Mutating a nanobody against mimivirus N-glycosidase R617

The target is N-glycosidase R617 from Acanthamoeba polyphaga mimivirus. Its sequence, which may cover just one domain, is: METDKYVFFHGANKNQAGVHIFSQWFPVNFKEYLNGEEFAEYVSAEQYMMAHKALLFGDMFHFKKIMECSKQCKIKYLGRRVRNFNPTIWDKHKFDIVTEGNRLKFSQNPDLMKRLLETGNKTIVEASPSDKIWGIGLTAQQAVNIPENKWPGKNLLGKVLMKIREENQQ

The site combines a largely hydrophobic helical surface (H52, L55, L56, M60, F63, K64 and I97), the strand residues L34 and F39, and a loop around G58.

The binder is a 124-residue nanobody, numbered sequentially along the chain, which starts as: ELQLVESGGGLVQAGGSLTVSCAASGRTSSIYRMGWSRQAPGKERELVAGIDFDGRTNYADSVKGRFTISRDNAKNTLYLQMNSLKPEDTAMYYCAASQIVYDGGTLYLDYDYWGQGTQVTVSG

Backbone model:
């Protein structure tokens, strides 16, 4: 759903406006380089996020399992099993991790970058009723009837996407 | 801190076999690669065999078919099985490791972890 002020997206299922591409679960390939050589290739921003969660906590076992998997719900499940998880450390790094994953996703896929830039100056919103961290904790239909300051979620994924949009408008 | 300790070196006759071991302790869950290098007196240290976190192996041409690297993740121990030993295999054998580390929000490949070495001497 797109209004004059907002671009609402939820889930990776194809839709008319092409906003499904903003989902962490959208199937897309992108590469990460470390010390000048290819370190990994990812199948979604979710895989990047969960893989880097494992790396942050020094858990090469779950890193391997996450990289072997292409099912997004299983990737998310494996991320919840990362050993030595510390929520304070994760909260400190999670925004930057998700930002870098999406930076790679959009910079390496020009058709996706074009769609992101076409959102102009609109507020990009993850309308997930079950996620108050990365989304707003509401459906798009609920959110349009409520003042933005009353939305219960932080919309961190929307903020990540708007940050990457800003980095690429000039 | 990751620590590496080699053992199992010794004297062996040409054509014989020997297994050297490397026990890892500390931050072992973040190990990206492990391997064996060797250094004969007056020579540069050379890579002998490596194994990465997903079990892929590589070998120097001089040992291919004779040496086998393996890793027991439950024991955090790296092995090098050396068969058909030659006098040219005489060297100090070093265990090495690299880790993936986040430091200051940045991902690093940290590969300066070495053991003290174990001597392998092949006579005859």
């Amino acid at each position: 759903m797109e209004t004059d002020k907002y671009v609402f997206f939820h889930g990776a299922n194809k839709n008319q406006a092409g906003v499904h591409i903003f989902s962490q679960w959208f199937p897309v390939n992108f590469k990460e380089y470390l010390n000048g050589e290819e370190f990994a290739e990812y199948v979604s921003a979710e895989q990047y996020m969960m893989a880097h969660k494992a790396l942050l906590f020094g858990d090469m076992f779950h890193f391997k399992k996450i990289m072997e998997c292409s099912k997004q719900c299983k990737i998310k499940y494996l991320g919840r099993r990362v050993r030595n998880f510390n929520p304070t450390i994760w909260d400190k790094h999670k925004f930057d991790i998700v930002t870098e994953g999406n930076r790679l996703k959009f910079s390496q896929n020009p058709d996706l970058m074009k769609r992101l830039l076409e959102t102009g100056n609109k507020t990009i919103v993850e309308a997930s009723p079950s996620d108050k961290i990365w989304g707003i904790g509401l459906t798009a239909q609920q959110a349009v009837n409520i003042p933005e300051n009353k939305w219960p979620g932080k919309n961190l994924l929307g903020k990540v996407l708007m940050k990457i949009r800003e980095e690429n408008q000039q | 801190e990751l620590q590496l300790v080699e053992s199992g070196g010794g004297l062996v006759q040409a054509g014989g076999s020997l297994t050297v071991s490397c026990a890892a302790s500390g931050r072992t869950s973040s190990i990206y690669r492990m391997g064996w290098s060797r250094q004969a007196p007056g020579k540069e240290r050379e890579l002998v065999a490596g194994i990465d976190f997903d079990g892929r192996t590589n070998y120097a041409d001089s040992v291919k078919g004779r040496f086998t690297i393996s890793r027991d993740n439950a024991k955090n121990t790296l092995y090098l099985q050396m068969n058909s030993l030659k006098p040219e295999d005489t060297a100090m054998y070093y265990c090495a490791a690299s880790q993936i580390v986040y430091d200051g929000g940045t991902l690093y490949l940290d590969y300066d972890y070495w053991g003290q070495g174990t001597q392998v001497t092949v006579s005859g």

All three of its binding loops reach the site. In CDR1, S29 and S30 form hydrogen bonds with the target backbone around G58 and M60, and Y32 rests on target F39. In CDR2, F53 lies against target M60, F63 and K64. In CDR3, I100, Y102 and L107 together cover target L34, F39, H52, L55 and L56.

All structures and binding effects here are computed rather than measured, and may be mistaken. Each variant is built from and compared with the baseline, the best design up to that point.

The first variant combines R56Y and L107I, and predicted affinity is slightly lower, so the baseline stays. Binder position 56 makes no stable contact with either side chain. Isoleucine at 107, which branches closer to the backbone than leucine, keeps target L34 and F39 but trades L55 for H52. Binder D54 gains a salt bridge to target K64 while also approaching the like charge of E68. The small loss cannot be assigned to either mutation.

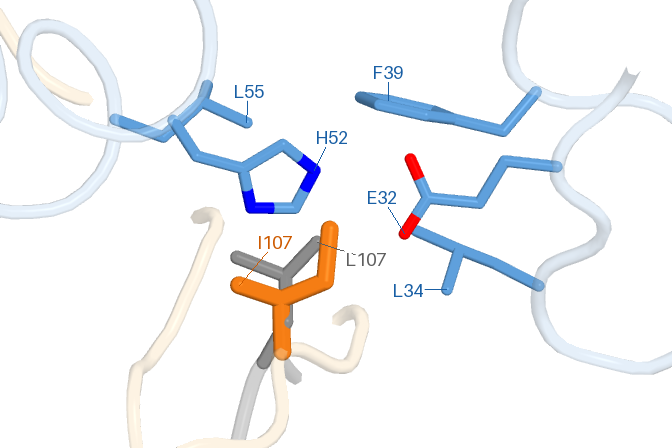
L107I beside target E32, L34, F39, H52 and L55, with the old side chain gray, the new one orange and target residues blue. Dashes in these pictures mark polar contacts in a single prediction; the text goes by what most predictions agree on, which may be fewer bonds.

With R56Y, I100V, Y108K and D110E together, predicted affinity is higher, and all four enter the baseline. Only position 100 touches the target consistently, and valine, one carbon smaller than isoleucine, still reaches target F39 and L55. Binder L107 adds a contact with target H52. The smaller residue may let CDR3 settle more comfortably, although the other mutations could contribute.

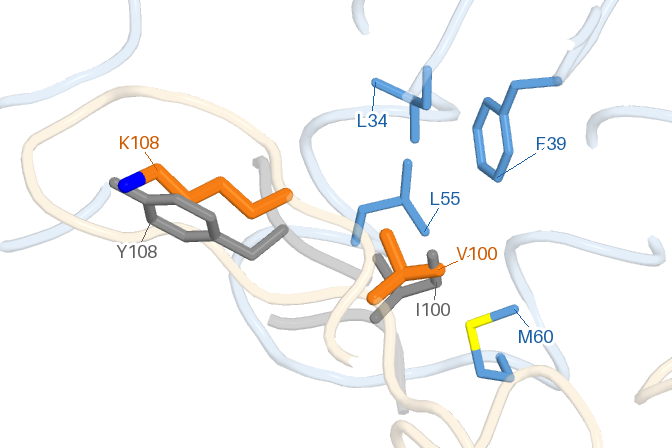
I100V and Y108K, shown with target L34, F39, L55 and M60.

S30T, D54E, Y102M and L107F give much lower predicted affinity and are discarded. In the baseline, S30 touches target G58, D54 touches K64, and Y102 and L107 cover the patch around target H52 and L55. The variant cannot be placed reliably on the target, so its contacts are unknown. Methionine lacks the ring and hydroxyl of Y102, a plausible cause, but any of the four mutations may matter.

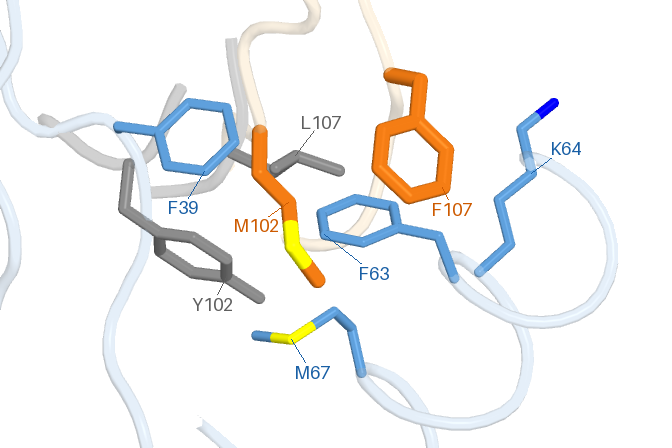
Y102M and L107F near target F39, F63, K64 and M67, with the old binder overlaid on the new pose.

V101R raises predicted affinity and is carried forward. Neither valine nor arginine holds a contact with the target, so the effect may be indirect. Neighboring Y102 gains a hydrogen bond to the backbone of target H52, and binder L109 reaches target F39, while S29 and S30 lose their contacts around target G58 and M60. Better seating of CDR3 may outweigh the loss in CDR1.

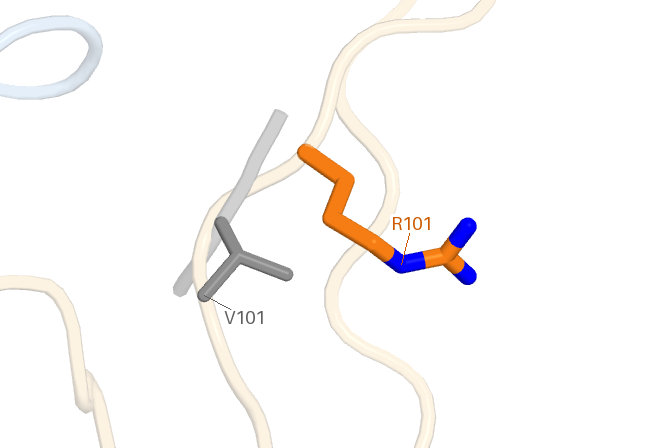
V101R, with no target residue near enough to be drawn.

For the variant carrying Y56R, V100I, R101V and K108R, predicted affinity is lower, and the baseline is unchanged. Isoleucine at 100 touches target F39 as well as L55, while the other three positions have no lasting contacts. The CDR1 contacts return, but Y102 loses its packing on target H52 and its bond to that backbone, and D54 loses a salt bridge to target K64. Much of this reverses the shift seen with V101R, as might be expected when that arginine is removed.

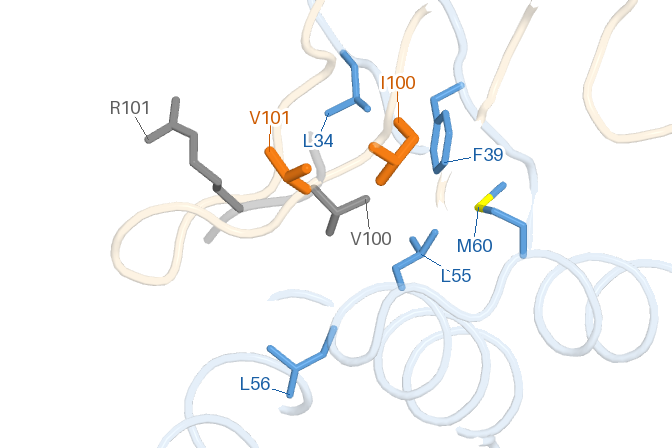
V100I and R101V, shown with target L34, F39, L55, L56 and M60.

Q99R lowers predicted affinity and is not kept. Neither side chain engages the target directly. Although some contacts appear elsewhere, binder V100 leaves target L55, Y102 loses its bond to the H52 backbone, and D54 loses its salt bridge. Arginine here may disturb the shape of CDR3, which suggests that the effect of added charge depends on its position.

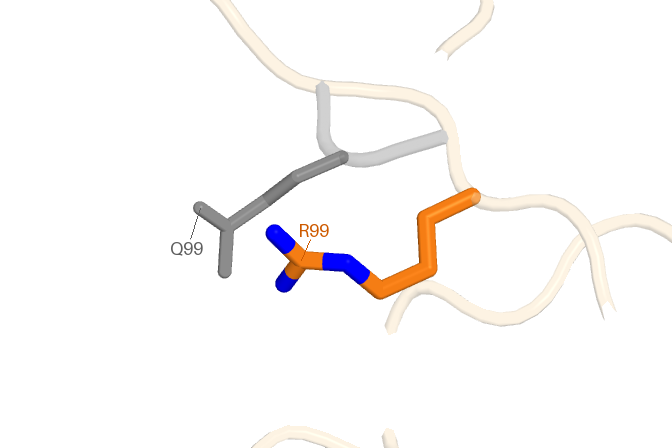
Q99R, with no target residue within drawing range.

G105Y leaves predicted affinity about the same, so glycine stays. Glycine only grazes the target near D96 and I97, whereas tyrosine rests against H93. Binder R33 gains a salt bridge to target E37, but the D54 salt bridge and the bond from Y102 to the H52 backbone disappear. The gains and losses seem to cancel.

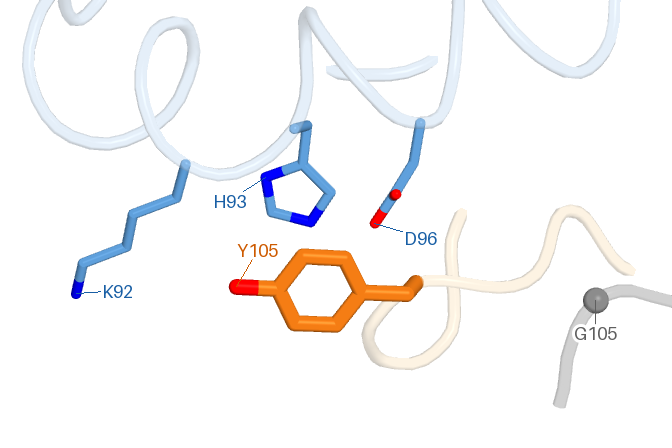
G105Y near target K92, H93 and D96, with the old binder overlaid on the new pose.

With E110Q, predicted affinity is much lower, and the baseline keeps glutamate. This CDR3 residue only brushes target N35, and glutamine, similar in size but uncharged, makes no stable contact. CDR1 gains hydrogen bonds, while D54 leaves target K64 and Y102 again loses the H52 backbone. The local contacts do not explain so large a drop, though the charge might help organize the loop.

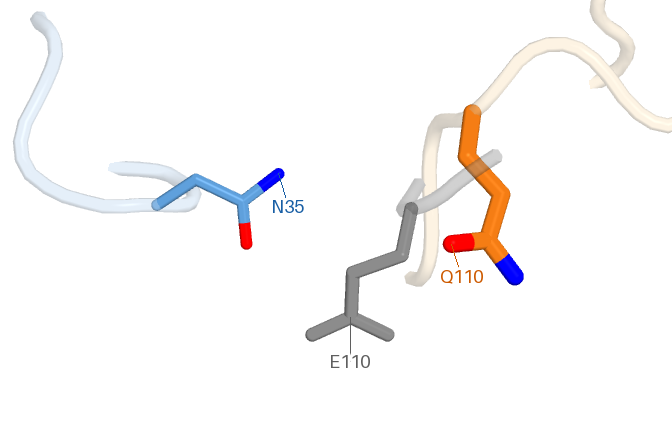
E110Q beside target N35.

Pairing S98A with L107I gives higher predicted affinity and a new baseline. Position 98 has no regular target partner before or after, and I107 keeps target L34, F39 and H52 while releasing L55. Binder D54 leaves target K64, but S29, S30 and Y32 gain contacts with target G58 and M60. L107I also appears in the slightly weaker-ranked first variant, so the benefit may come from S98A or depend on the surrounding sequence.

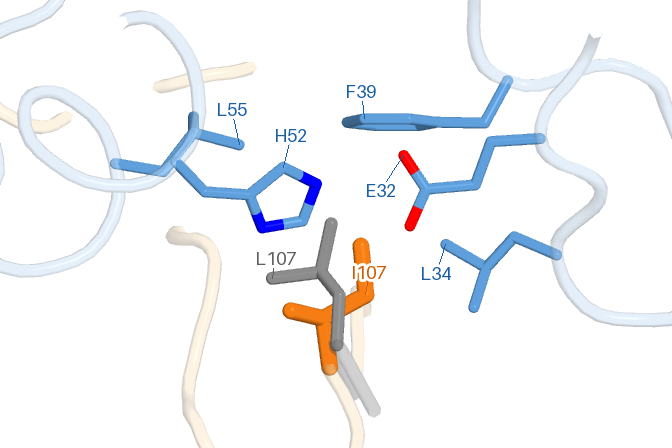
L107I among target E32, L34, F39, H52 and L55.

Y32V makes predicted affinity much lower and is dropped. The tyrosine spans target F39 and M60, linking strand and helix, whereas valine reaches only M60. Binder Y102 also loses target L55, and I107 loses F39. The large CDR1 ring may therefore help position CDR3 as well as supply its own contacts.

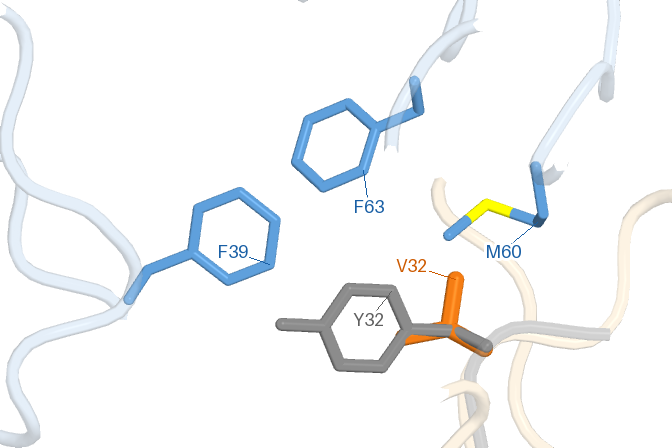
Y32V beside target F39, M60 and F63.

After F53Y, predicted affinity is slightly higher, and tyrosine joins the baseline. Both rings lie against target M60, F63 and K64. The added hydroxyl may suit a partly exposed position near a lysine, but no new hydrogen bond appears, and the contacts leave the small gain unexplained.

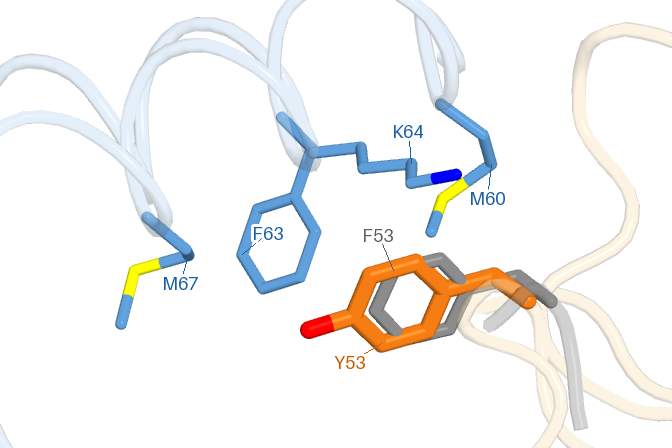
F53Y beside target M60, F63, K64 and M67.

I107F yields essentially unchanged predicted affinity, and isoleucine is retained. Phenylalanine keeps target H52 but exchanges the strand residues L34 and F39 for the helical L55, L56 and I97. Meanwhile binder Y102 loses its hydrogen bonds to H52. The larger ring appears to compete for the surface that Y102 uses, which could offset its new packing.

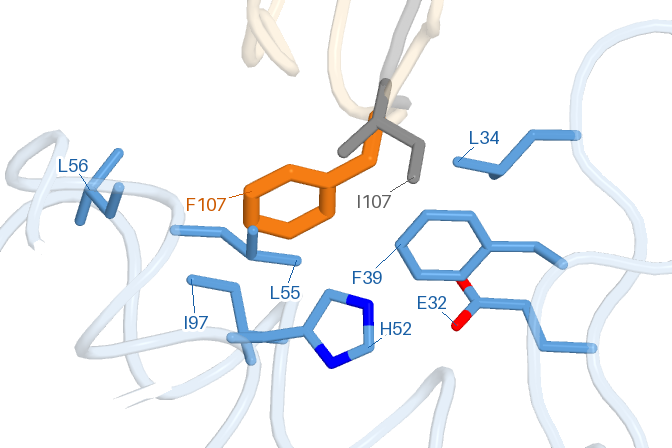
I107F among target L34, F39, H52, L55, L56 and I97.

Combining Y53F and V100I lowers predicted affinity, so neither is adopted. Phenylalanine at 53 keeps the same partners, and isoleucine at 100 adds target F39 to L55, while binder S29 loses its backbone hydrogen bond with target M60. Undoing F53Y probably accounts for some of the loss, and the extra contact at 100 evidently does not make up for it.

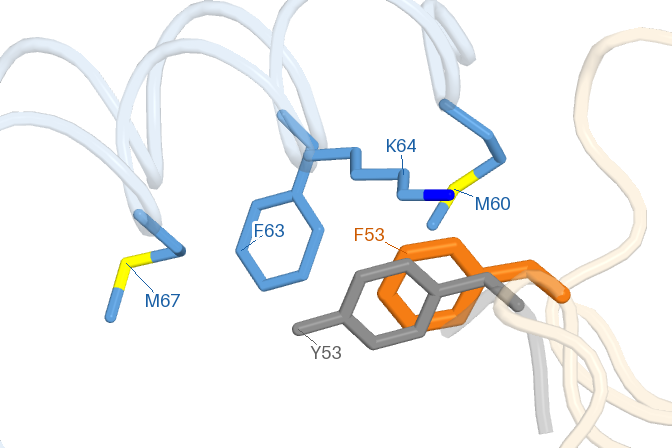
Y53F beside target M60, F63, K64 and M67.

The I31E variant has much lower predicted affinity and is set aside. Isoleucine at this CDR1 position only skims target M60, yet with glutamate no reliable binding arrangement emerges. Placing a charge beside a hydrophobic surface may be costly, or isoleucine may support the loop itself. The contacts cannot distinguish these explanations.

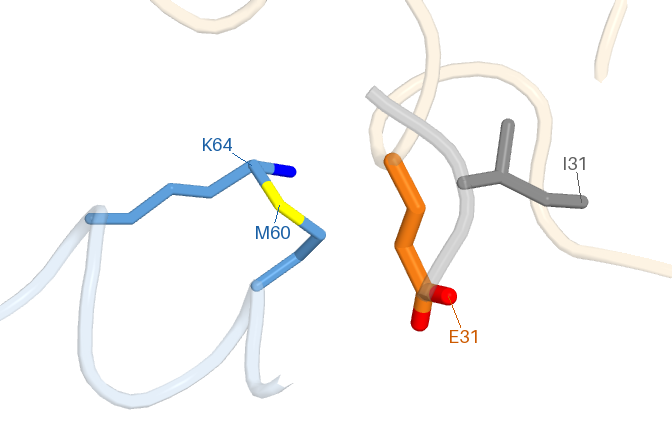
I31E, shown with target M60 and K64.

Y32V is tried again, now alongside Y53, and predicted affinity is again much lower, leaving the baseline intact. Valine touches target F39 and M60 this time but misses F63, which tyrosine reaches. As before, binder Y102 loses target L55 and I107 loses F39. The repeated pattern strengthens the inference that Y32 supports the wider interface.

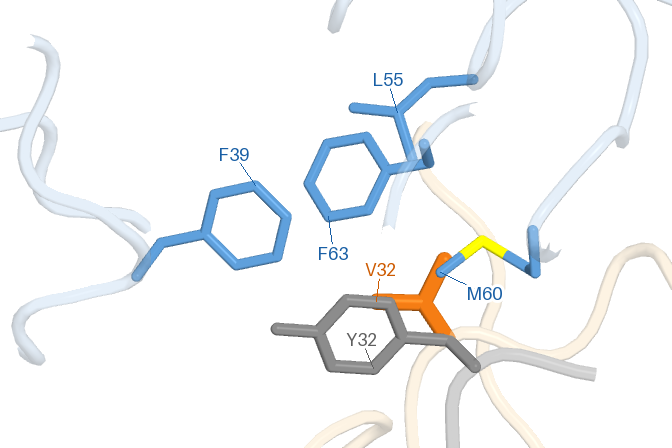
Y32V among target F39, L55, M60 and F63.

Y53V results in lower predicted affinity, so tyrosine remains. Valine still touches target M60 and K64 but no longer reaches F63. Since phenylalanine and tyrosine both make that contact, this position seems to benefit from the reach and flat face of an aromatic ring.

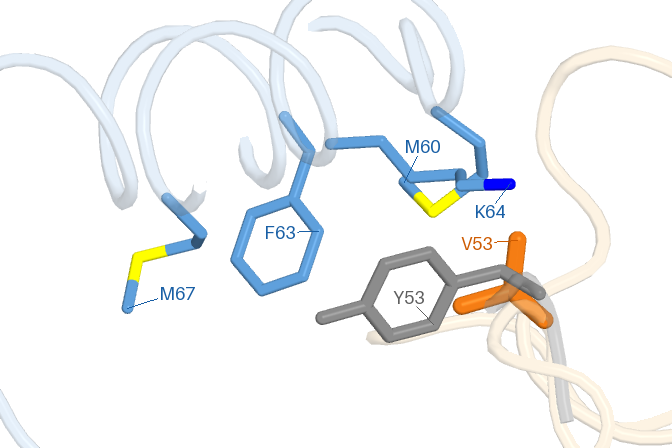
Y53V beside target M60, F63, K64 and M67.

When Q99R and V100I are combined, predicted affinity is lower, and both are left out. Position 99 still has no stable contact, isoleucine again adds target F39, and the backbone of binder L109 gains a hydrogen bond to target N35. Q99R is unfavorable alone in an earlier baseline and may explain the result, so the share of V100I is uncertain.

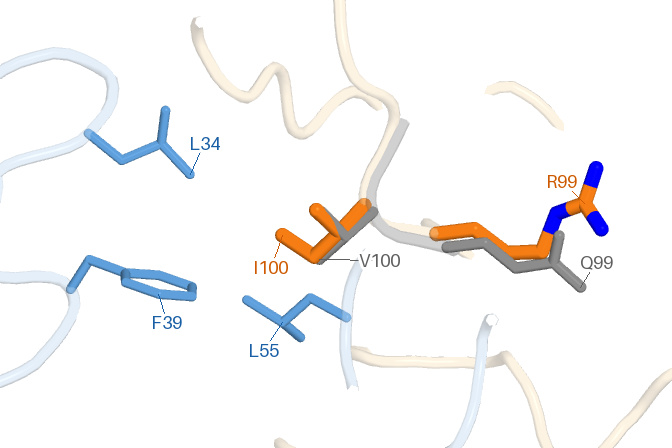
V100I and Q99R, shown with target L34, F39 and L55.

With Y102L, predicted affinity is much lower, and the baseline holds. Tyrosine forms hydrogen bonds with target H52, including its backbone, and lies against H52, L55, L56 and I97. Leucine retains only L56, and binder I107 also loses target H52. Hydrophobic character alone appears insufficient here, although this mutation cannot separate the value of the ring from that of its hydroxyl.

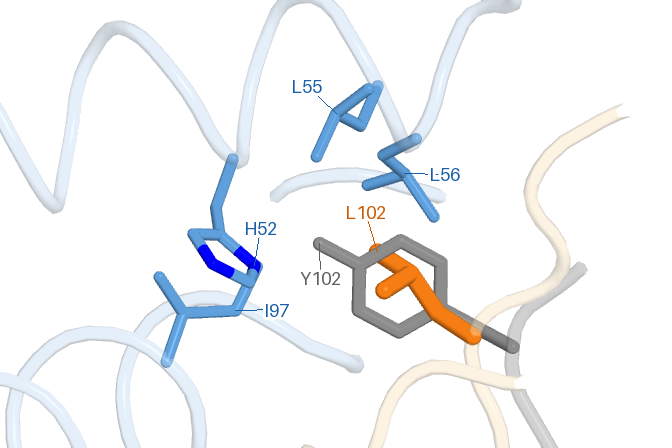
Y102L among target H52, L55, L56 and I97.

The best design overall is the baseline established by F53Y. It carries F53Y, R56Y, S98A, I100V, V101R, L107I, Y108K and D110E. Its predicted affinity is much higher than that of the starting nanobody, and its interface is modelled with moderate confidence. Its sequence is: ELQLVESGGGLVQAGGSLTVSCAASGRTSSIYRMGWSRQAPGKERELVAGIDYDGYTNYADSVKGRFTISRDNAKNTLYLQMNSLKPEDTAMYYCAAAQVRYDGGTIKLEYDYWGQGTQVTVSG

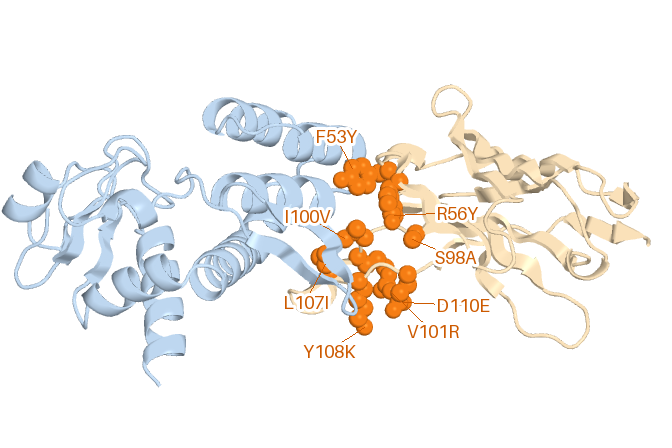
The final complex, with the target pale blue, the binder pale orange and side chains that differ from the start as orange spheres.

Against this target, the predictions favor a binder built around three aromatic side chains. Y102 combines packing on target L55, L56 and I97 with hydrogen bonds to H52. Y32 spans target F39, M60 and F63. Position 53 covers target M60, F63 and K64, with tyrosine slightly preferred to phenylalanine. Aliphatic residues fill in around them, with V100 on target L55, I107 on L34, F39 and H52, and L109 on L34, although phenylalanine is tolerated at 107. Binder S29 and S30 sit against target M60 and G58.

The predictions also favor I31, Q99, R101 and E110 over the alternatives tried, even though these binder residues have little or no direct contact. They argue against replacing the three rings with smaller aliphatic side chains, placing glutamate at 31 or arginine at 99, and neutralizing 110. Extra bulk at 105 or 107 brings no clear predicted gain, and new contacts are best weighed against what they displace, especially the hydrogen bonds between binder Y102 and target H52.